# Nanobody replacements against a carrier domain-containing protein

The target is a carrier domain-containing protein from unclassified Lachnospiraceae.

Target sequence: MSEGYAMESIIEEICQMLGKDFNVKDEITEDKQKLPLTSFFFGLNAAQLYQLLMAVEEKYNIYFAVSEIEKNGFGTVEEIARLVHLNL

Starting nanobody, numbered sequentially along the chain: EVQLVESGGGLVQPGGSLRLSCAASGGPIIKMLIGWFRQAPGKEREFVAAILPLLGVTAYADSVKGRFTISADNSKNTAYLQMNSLKPEDTAVYYCAKFEGTEWADWGQGTLVTVSS

Folding the sequences together gives this model.
């Protein structure tokens, strides 16, 4: 899992998840990867953010420690991808 | 096996305040999505407020915005509902619950809030 698994691949997979399971219709360009998931572009509510956390943990078979989330964040595509990358 | 226990209900006059507690066990509250609901006699259970402490996200029903505040204390593994400017229509049994991804679950036993002169 860890070797050869680049940040770009993880970002692409998270964006694909957002499109399929969270109804994000528009292309998620690099500038959008830095936007809050609660922003107008993404529009996720609290329940969807919780569902996203669960979906990411399941997809990558990871349990994020509270300290890791506090340090790295979970509010943008970029933050989530970094968090996943650090745990692979 | 998350368990939630509500406390802090009571009798209060209109315009008064109460603070409800939702003590969690079986997991860290910071990763939970905790919601408060209420049910008045003869009515359906209705959403009041929710918090996802991990992301600092809160939500409120329109009827309580500006009067109620939801918060969490991670060191005590407890969520709170501060209820100010209470009105008779706030009279209900208040429940906390944890969101399980598709539905609210792990409901507590409820705590009665009565707002009456």
């Amino acid at each position: 899992m860890s070797e050869g698994y680049a940040m770009e691949s993880i970002i692409e997979e998270i964006c694909q998840m957002l499109g399929k399971d969270f109804n994000v219709k528009d292309e998620i360009t690099e500038d959008k990867q830095k936007l809050p998931l609660t922003s107008f572009f993404f529009g996720l509510n609290a329940a969807q953010l919780y569902q996203l956390l669960m979906a990411v943990e399941e997809k990558y078979n990871i349990y994020f420690a509270v300290s890791e989330i506090e340090k790295n964040g979970f509010g943008t595509v970029e933050e989530i991808a970094r968090l996943v990358h650090l745990n692979l | 096996e998350v368990q939630l226990v509500e406390s802090g209900g009571g009798l209060v006059q209109p315009g008064g305040s109460l603070r409800l507690s939702c003590a969690a066990s079986g997991g860290p509250i910071i990763k939970m999505l905790i919601g408060w609901f209420r049910q008045a006699p003869g009515k359906e259970r209705e959403f009041v407020a929710a918090i996802l402490p991990l992301l600092g996200v809160t939500a409120y029903a329109d009827s309580v915005k500006g009067r109620f505040t939801i918060s969490a204390d991670n060191s005590k593994n407890t969520a709170y509902l501060q209820m100010n400017s209470l009105k008779p229509e706030d009279t209900a049994v208040y429940y906390c619950a944890k969101f399980e991804g598709t539905e609210w679950a792990d409901w507590g036993q409820g705590t009665l809030v009565t707002v009456s002169s």

All structures and binding effects here are model predictions, and experiments might show something different.

## Trial 1: Phe99→Ile

Problem: In which direction does Phe99→Ile push binding?

Solution: Sharply downward, the model predicts. In the parent sequence, the best design so far, Phe99 of the nanobody's CDR3 loop rests against the target's helical residues Ala47, Tyr50 and Gln51. With isoleucine, no reliable complex emerges. A short, branched side chain probably cannot cover the surface that the flat ring does.

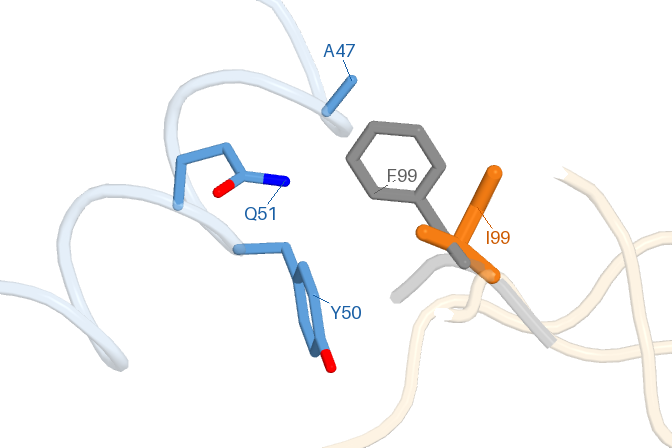
Phe99→Ile beside target Ala47, Tyr50 and Gln51, with the old side chain gray, the new one orange and target residues blue. Dashes in these pictures mark polar contacts in a single prediction; the text follows the consensus of the predictions, so the two can differ.

## Trial 2: Leu52→Gln

Problem: Does Leu52→Gln leave the binder's affinity intact?

Solution: No, predicted affinity drops steeply. Leu52 in CDR2 lies against the target's Tyr50, whereas the glutamine variant cannot be placed with confidence. The tyrosine ring likely suits a hydrocarbon neighbour better than an amide that needs hydrogen-bond partners.

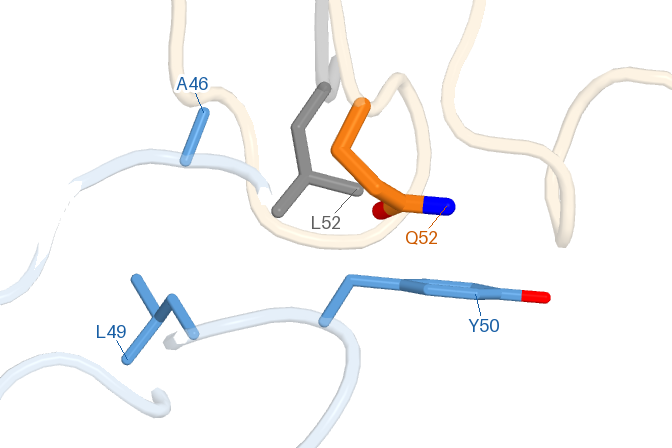
Leu52→Gln with target Ala46, Leu49 and Tyr50.

## Trial 3: Leu54→Asn

Problem: Suppose someone swaps in Leu54→Asn. Is that an upgrade for binding?

Solution: No, it is a large predicted downgrade. The binder's Leu54, in CDR2, meets target Ile69, and asparagine leaves the binding arrangement uncertain. The two side chains are similar in shape, so the likely trouble is polarity: isoleucine offers an amide nothing to replace the water it sheds.

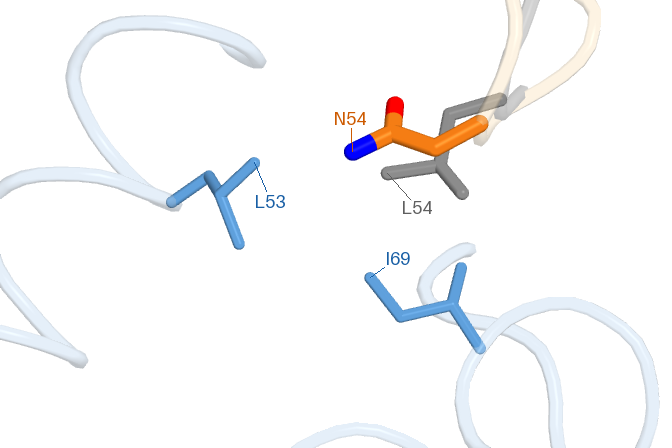
Leu54→Asn with target Leu53 and Ile69.

## Trial 4: Phe99→Asp

Problem: Would Phe99→Asp hurt how this binder sticks to the target?

Solution: Yes, it is predicted to hurt badly. The ring's contacts with target Ala47, Tyr50 and Gln51 give way to no dependable complex. Aspartate is much smaller, and it probably pays a further price for bringing a charge to an uncharged patch.

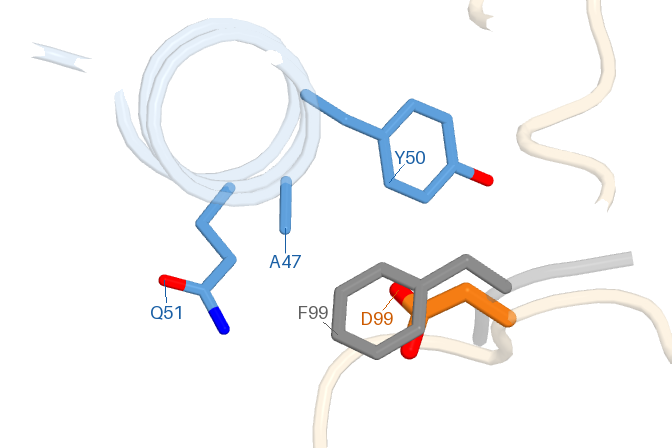
Phe99→Asp with target Ala47, Tyr50 and Gln51.

## Trial 5: Phe99→Leu

Problem: Could you say whether Phe99→Leu is favourable for binding?

Solution: It is strongly unfavourable in the model. Leucine keeps the position hydrophobic, yet the nanobody no longer settles convincingly on the target. Together with isoleucine, this suggests that target Ala47, Tyr50 and Gln51 call for the ring's size or flatness as well as its nonpolar character.

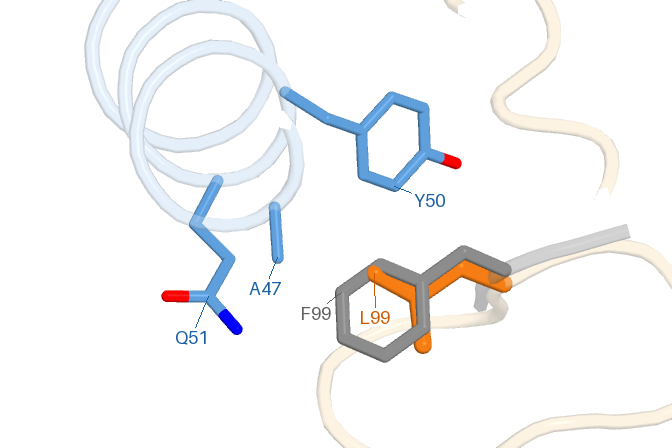
Phe99→Leu with target Ala47, Tyr50 and Gln51.

## Trial 6: Lys31→Gly

Problem: Which way does Lys31→Gly move binding?

Solution: Nowhere; predicted binding stays about level. Lys31 in CDR1 forms a salt bridge with target Glu57, leans on Tyr63 and Val66, and hydrogen-bonds to the backbone of Phe64. Glycine gives up all of this and only grazes target Tyr50. The contacts do not explain why so little changes. The parent sequence keeps lysine.

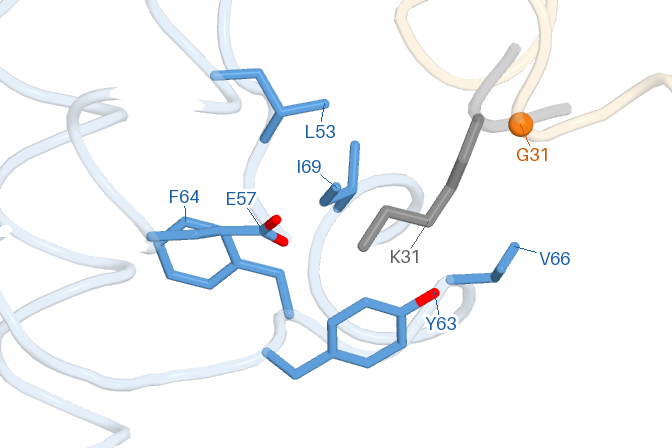
Lys31→Gly with target residues including Glu57, Tyr63, Phe64 and Val66.

## Trial 7: Ala105→Val

Problem: Does affinity survive Ala105→Val?

Solution: Yes, computed affinity is essentially intact. Neither alanine nor valine at this CDR3 position makes lasting contact with the target, so the extra methyl groups presumably have nothing there to grip or disturb. The replacement is not kept.

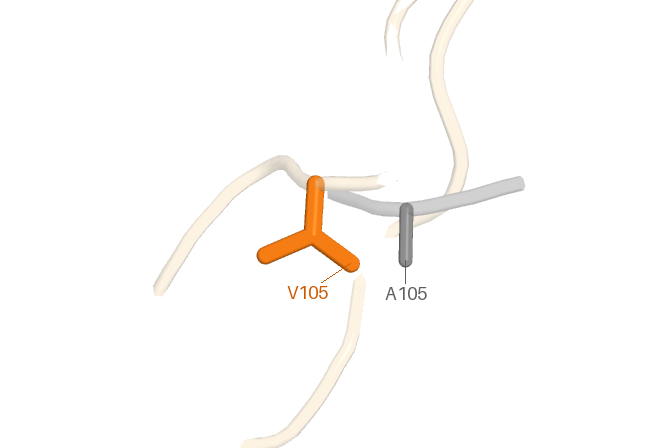
Ala105→Val, with no target residue near enough to be drawn.

## Trial 8: Leu55→Arg

Problem: Suppose Leu55→Arg goes in. Would binding get an upgrade?

Solution: No, the prediction is a severe downgrade. Leu55 in CDR2 nestles against Phe74 in a target loop, and arginine yields no trustworthy placement. Arginine can stack on aromatic rings, but here its length and charge seem a poor substitute for compact hydrophobic packing.

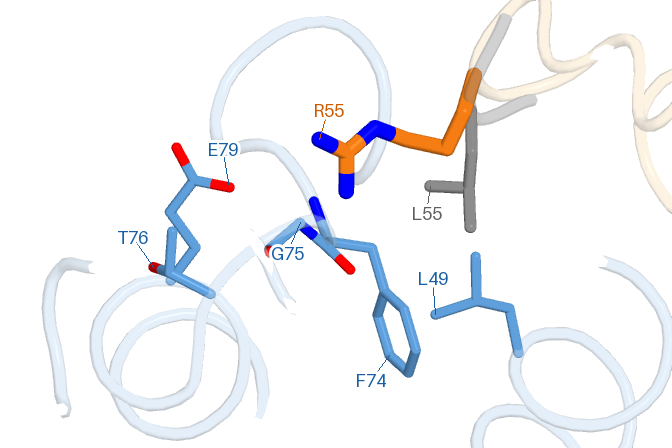
Leu55→Arg laid onto the parent's pose, with target residues including Leu49, Phe74 and Glu79.

## Trial 9: Leu33→Arg

Problem: Would Leu33→Arg weaken the nanobody's hold?

Solution: Yes, the expected harm is large. Leu33 in CDR1 fits against target Ala46, Ala47 and Tyr50, while the arginine variant has no well-defined bound position. The small alanines let a neighbour approach the helix closely, probably leaving little room for a long side chain and no partner for its charge.

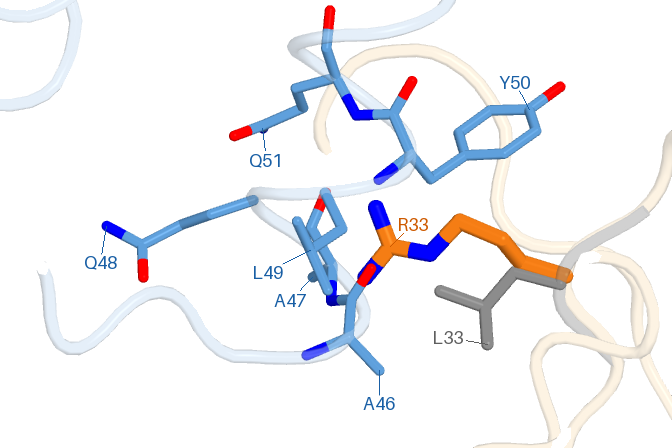
Leu33→Arg laid onto the parent's pose, with target residues including Ala46, Ala47 and Tyr50.

## Trial 10: Glu100→Leu

Problem: Is Glu100→Leu a favourable change for binding?

Solution: It is predicted to be neutral. Glu100 in CDR3 just brushes target Met54, and leucine brushes both Met54 and Tyr50. Elsewhere, binder Pro28 gains contact with target Val66, binder Lys31 with target Ile69, and binder Leu54 with target Phe74. These additions bring no clear computed benefit, so glutamate stays.

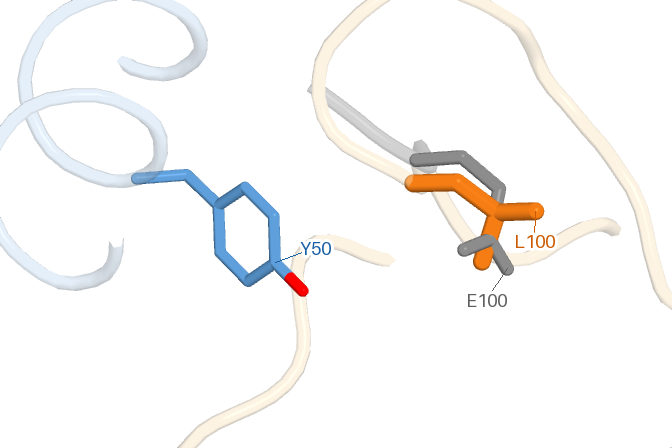
Glu100→Leu with target Tyr50.

## Trial 11: Lys31→Leu

Problem: In which direction does Lys31→Leu shift binding?

Solution: Downward, according to the model. Leucine still touches target Val66 but loses the Glu57 salt bridge, the Tyr63 packing and the hydrogen bond to Phe64's backbone. Those losses cannot be the whole explanation, since glycine tolerates them. Perhaps nonpolar bulk near these polar groups costs more than an empty space does.

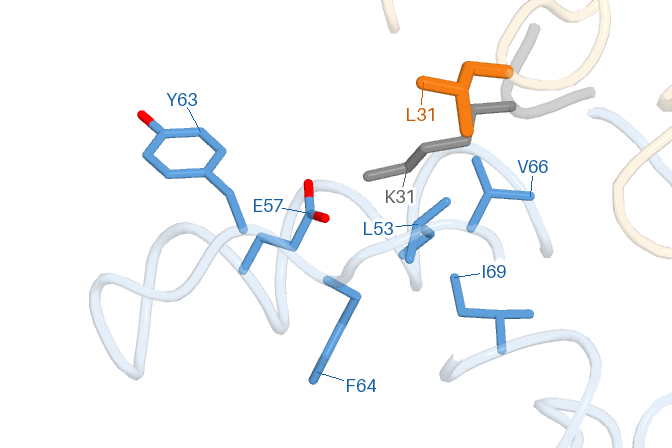
Lys31→Leu with target residues including Glu57, Tyr63, Phe64 and Val66.

## Trial 12: Gly101→Asp

Problem: Does Gly101→Asp leave affinity intact?

Solution: Yes, modelled affinity holds roughly steady. This CDR3 residue hydrogen-bonds to target Gln51 through its own backbone, and aspartate keeps that bond. A main-chain contact can survive a new side chain, which likely explains the tolerance. With no gain, the parent sequence retains glycine.

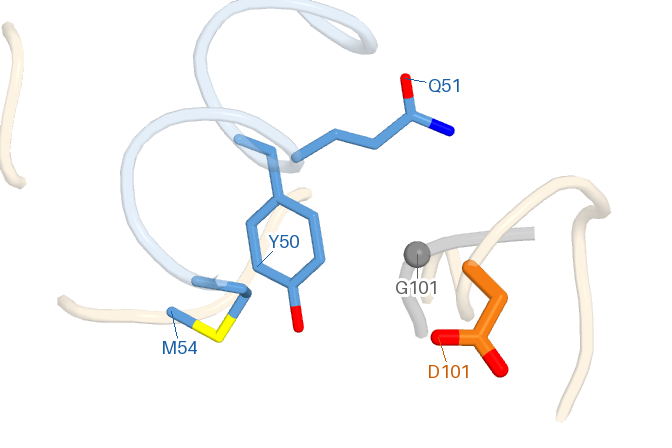
Gly101→Asp with target Tyr50, Gln51 and Met54.

## Trial 13: Leu33→Ile

Problem: Suppose someone tries Leu33→Ile. Is that a step up for binding?

Solution: No, it is a big predicted step down. Leucine's fit against target Ala46, Ala47 and Tyr50 is replaced by an uncertain complex. Isoleucine has the same atoms but branches closer to the backbone, so this site appears to select for shape.

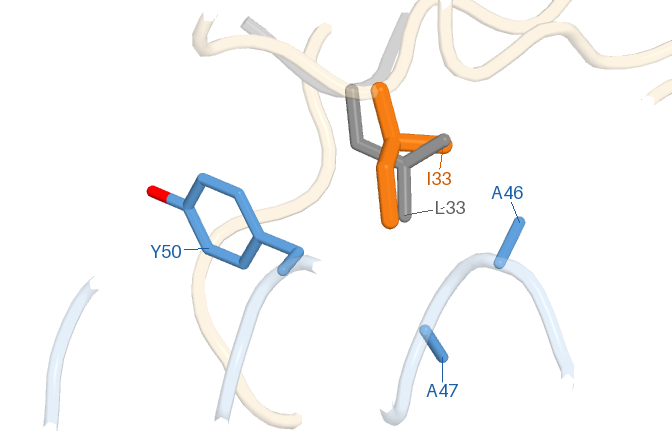
Leu33→Ile with target Ala46, Ala47 and Tyr50.

## Trial 14: Phe99→Ser

Problem: Would Phe99→Ser hurt binding?

Solution: Yes, and heavily, by prediction. The model finds no credible docking for the variant. Small, polar serine would presumably leave bare most of the surface that phenylalanine covers on target Ala47, Tyr50 and Gln51.

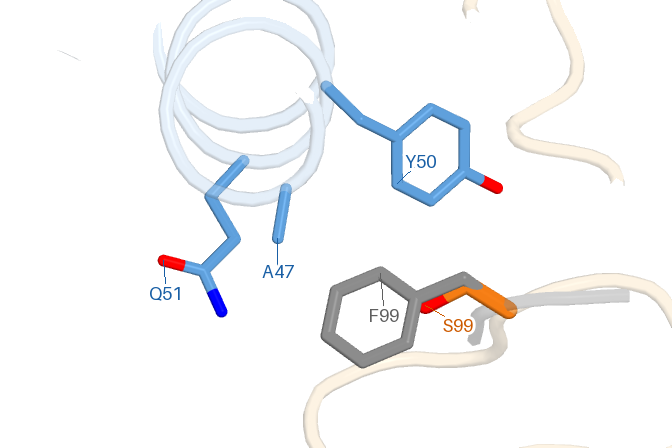
Phe99→Ser with target Ala47, Tyr50 and Gln51.

## Trial 15: Leu54→Val

Problem: Could you say whether Leu54→Val favours binding?

Solution: Yes, it is predicted to be favourable. Valine keeps leucine's contact with target Ile69 and adds one with Val66. Its compact shape may sit better against these two helical residues, while preserving the hydrophobic character that asparagine lacks. The Val54 variant becomes the parent sequence.

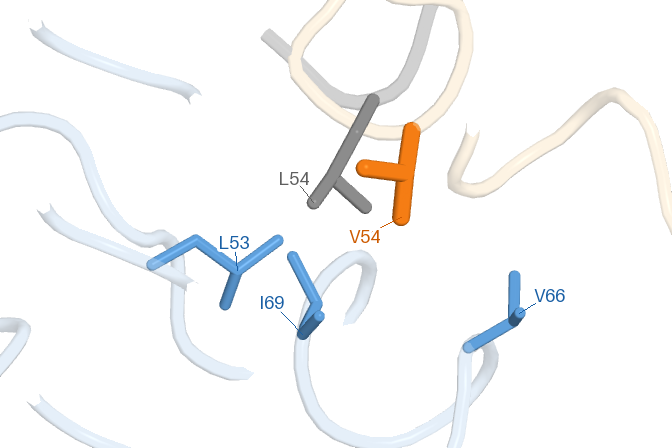
Leu54→Val with target Leu53, Val66 and Ile69.

## Trial 16: Val57→Thr

Problem: Which way does Val57→Thr push binding?

Solution: Downward, in the prediction. Both side chains at this CDR2 position contact target Ala46 and Leu49. Threonine nearly matches valine's shape but trades a methyl for a hydroxyl, which is probably costly against two nonpolar partners. The parent sequence keeps Val57.

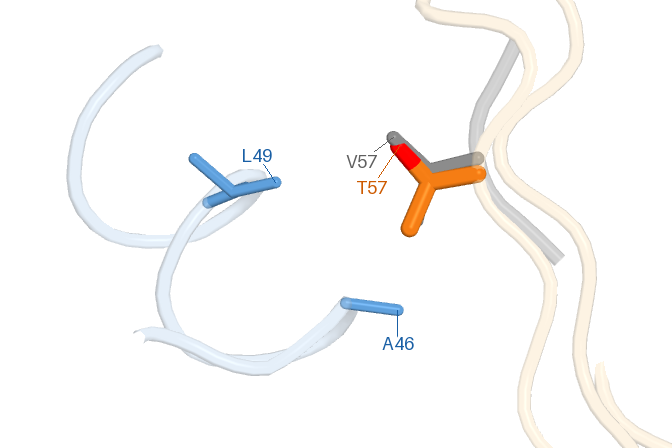
Val57→Thr with target Ala46 and Leu49.

## Trial 17: Lys31→Arg

Problem: Does Lys31→Arg leave affinity as it is?

Solution: No, predicted affinity actually increases. Arginine preserves the salt bridge to target Glu57, the packing on Tyr63 and Val66, and the bond to Phe64's backbone, and it adds a hydrogen bond to Tyr63. Binder Leu55 also gains contact with target Leu49. Arginine's broad guanidinium group can serve several acceptors at once, which may earn a benefit that lysine does not show over glycine. Arg31 joins Val54 in the parent sequence.

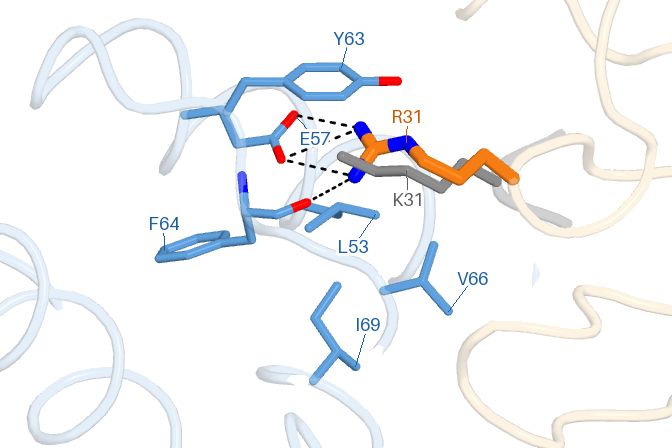
Lys31→Arg with target residues including Glu57, Tyr63, Phe64 and Val66.

## Trial 18: Leu33→Ile

Problem: Suppose Leu33→Ile enters the parent sequence that now carries Arg31 and Val54. Is it an upgrade?

Solution: No, it is again a large computed downgrade. Leucine packs against target Ala46, Ala47 and Tyr50, while isoleucine leaves the complex unresolved. The repeat in a new background supports the inference that branching matters here.

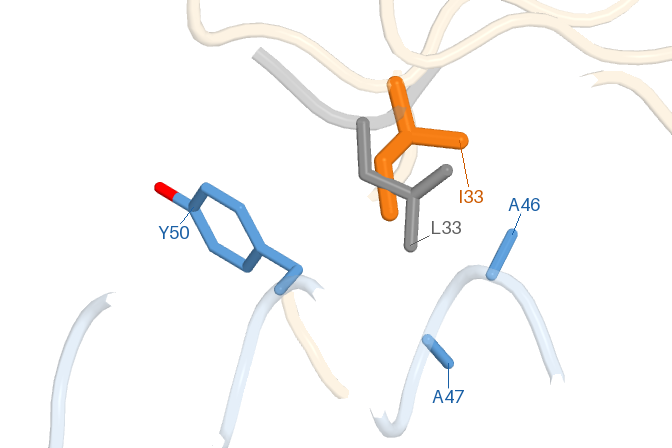
Leu33→Ile with target Ala46, Ala47 and Tyr50.

## Trial 19: Phe99→Leu

Problem: Would Phe99→Leu hurt binding in the current parent sequence?

Solution: Yes, it is predicted to hurt, though less drastically than in trial 5. This time the complex holds together, with leucine touching target Ala47 and Tyr50 but missing Gln51. Arg31 and Val54 may help steady it, though their separate roles in this are untested. Phe99 stays.

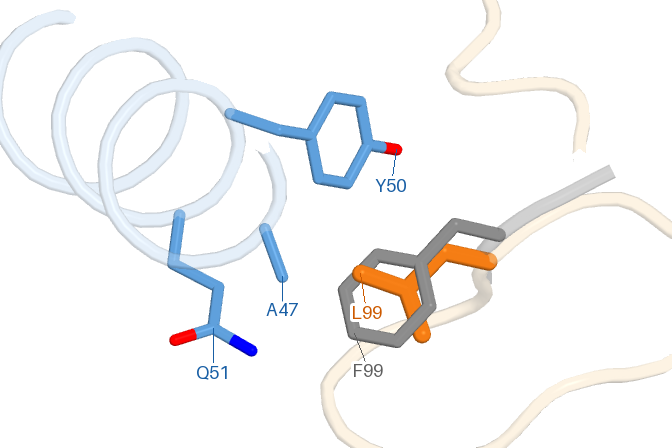
Phe99→Leu with target Ala47, Tyr50 and Gln51.

## The resulting design

The best design carries Lys31→Arg and Leu54→Val. It is predicted to bind far better than the starting nanobody, with a confidently modelled interface.

Final sequence: EVQLVESGGGLVQPGGSLRLSCAASGGPIIRMLIGWFRQAPGKEREFVAAILPVLGVTAYADSVKGRFTISADNSKNTAYLQMNSLKPEDTAVYYCAKFEGTEWADWGQGTLVTVSS

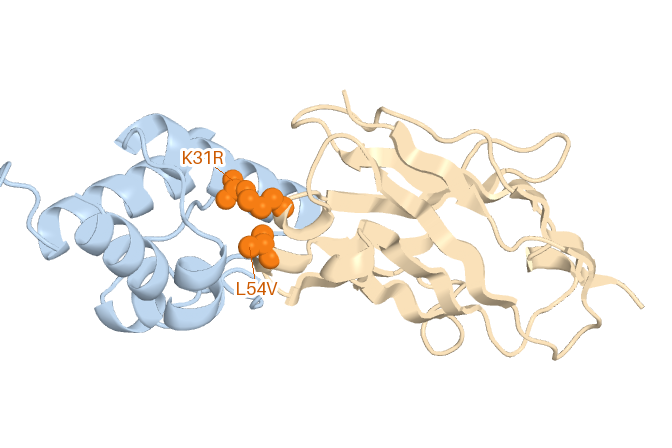
The whole final complex, with the target pale blue, the binder pale orange and the side chains that differ from the start as orange spheres.

## What this target wants from a binder

The predictions favour closely fitted hydrophobic side chains on the target's helical surface around Tyr50. The binder's Phe99, Leu33 and Leu52 all meet that tyrosine, and every replacement tried at these positions lowers predicted binding. Position 99 does best with its aromatic ring, and position 33 needs leucine's shape, for which even isoleucine is no substitute.

The rest of CDR2 is also best kept nonpolar: Val54 against target Val66 and Ile69, Leu55 against target Leu49 and Phe74, and Val57 against target Ala46 and Leu49. At binder position 31, the predictions favour arginine, which engages target Glu57, Tyr63 and the Phe64 backbone. Binder Ile30 also touches target Val66, but no trial tests it.

Binder positions 100, 101 and 105 tolerate the replacements tried, without predicted gain. The changes to avoid, according to the model, are polar or charged groups at the hydrophobic contacts, loss of the ring at 99, altered branching at 33 and leucine at 31.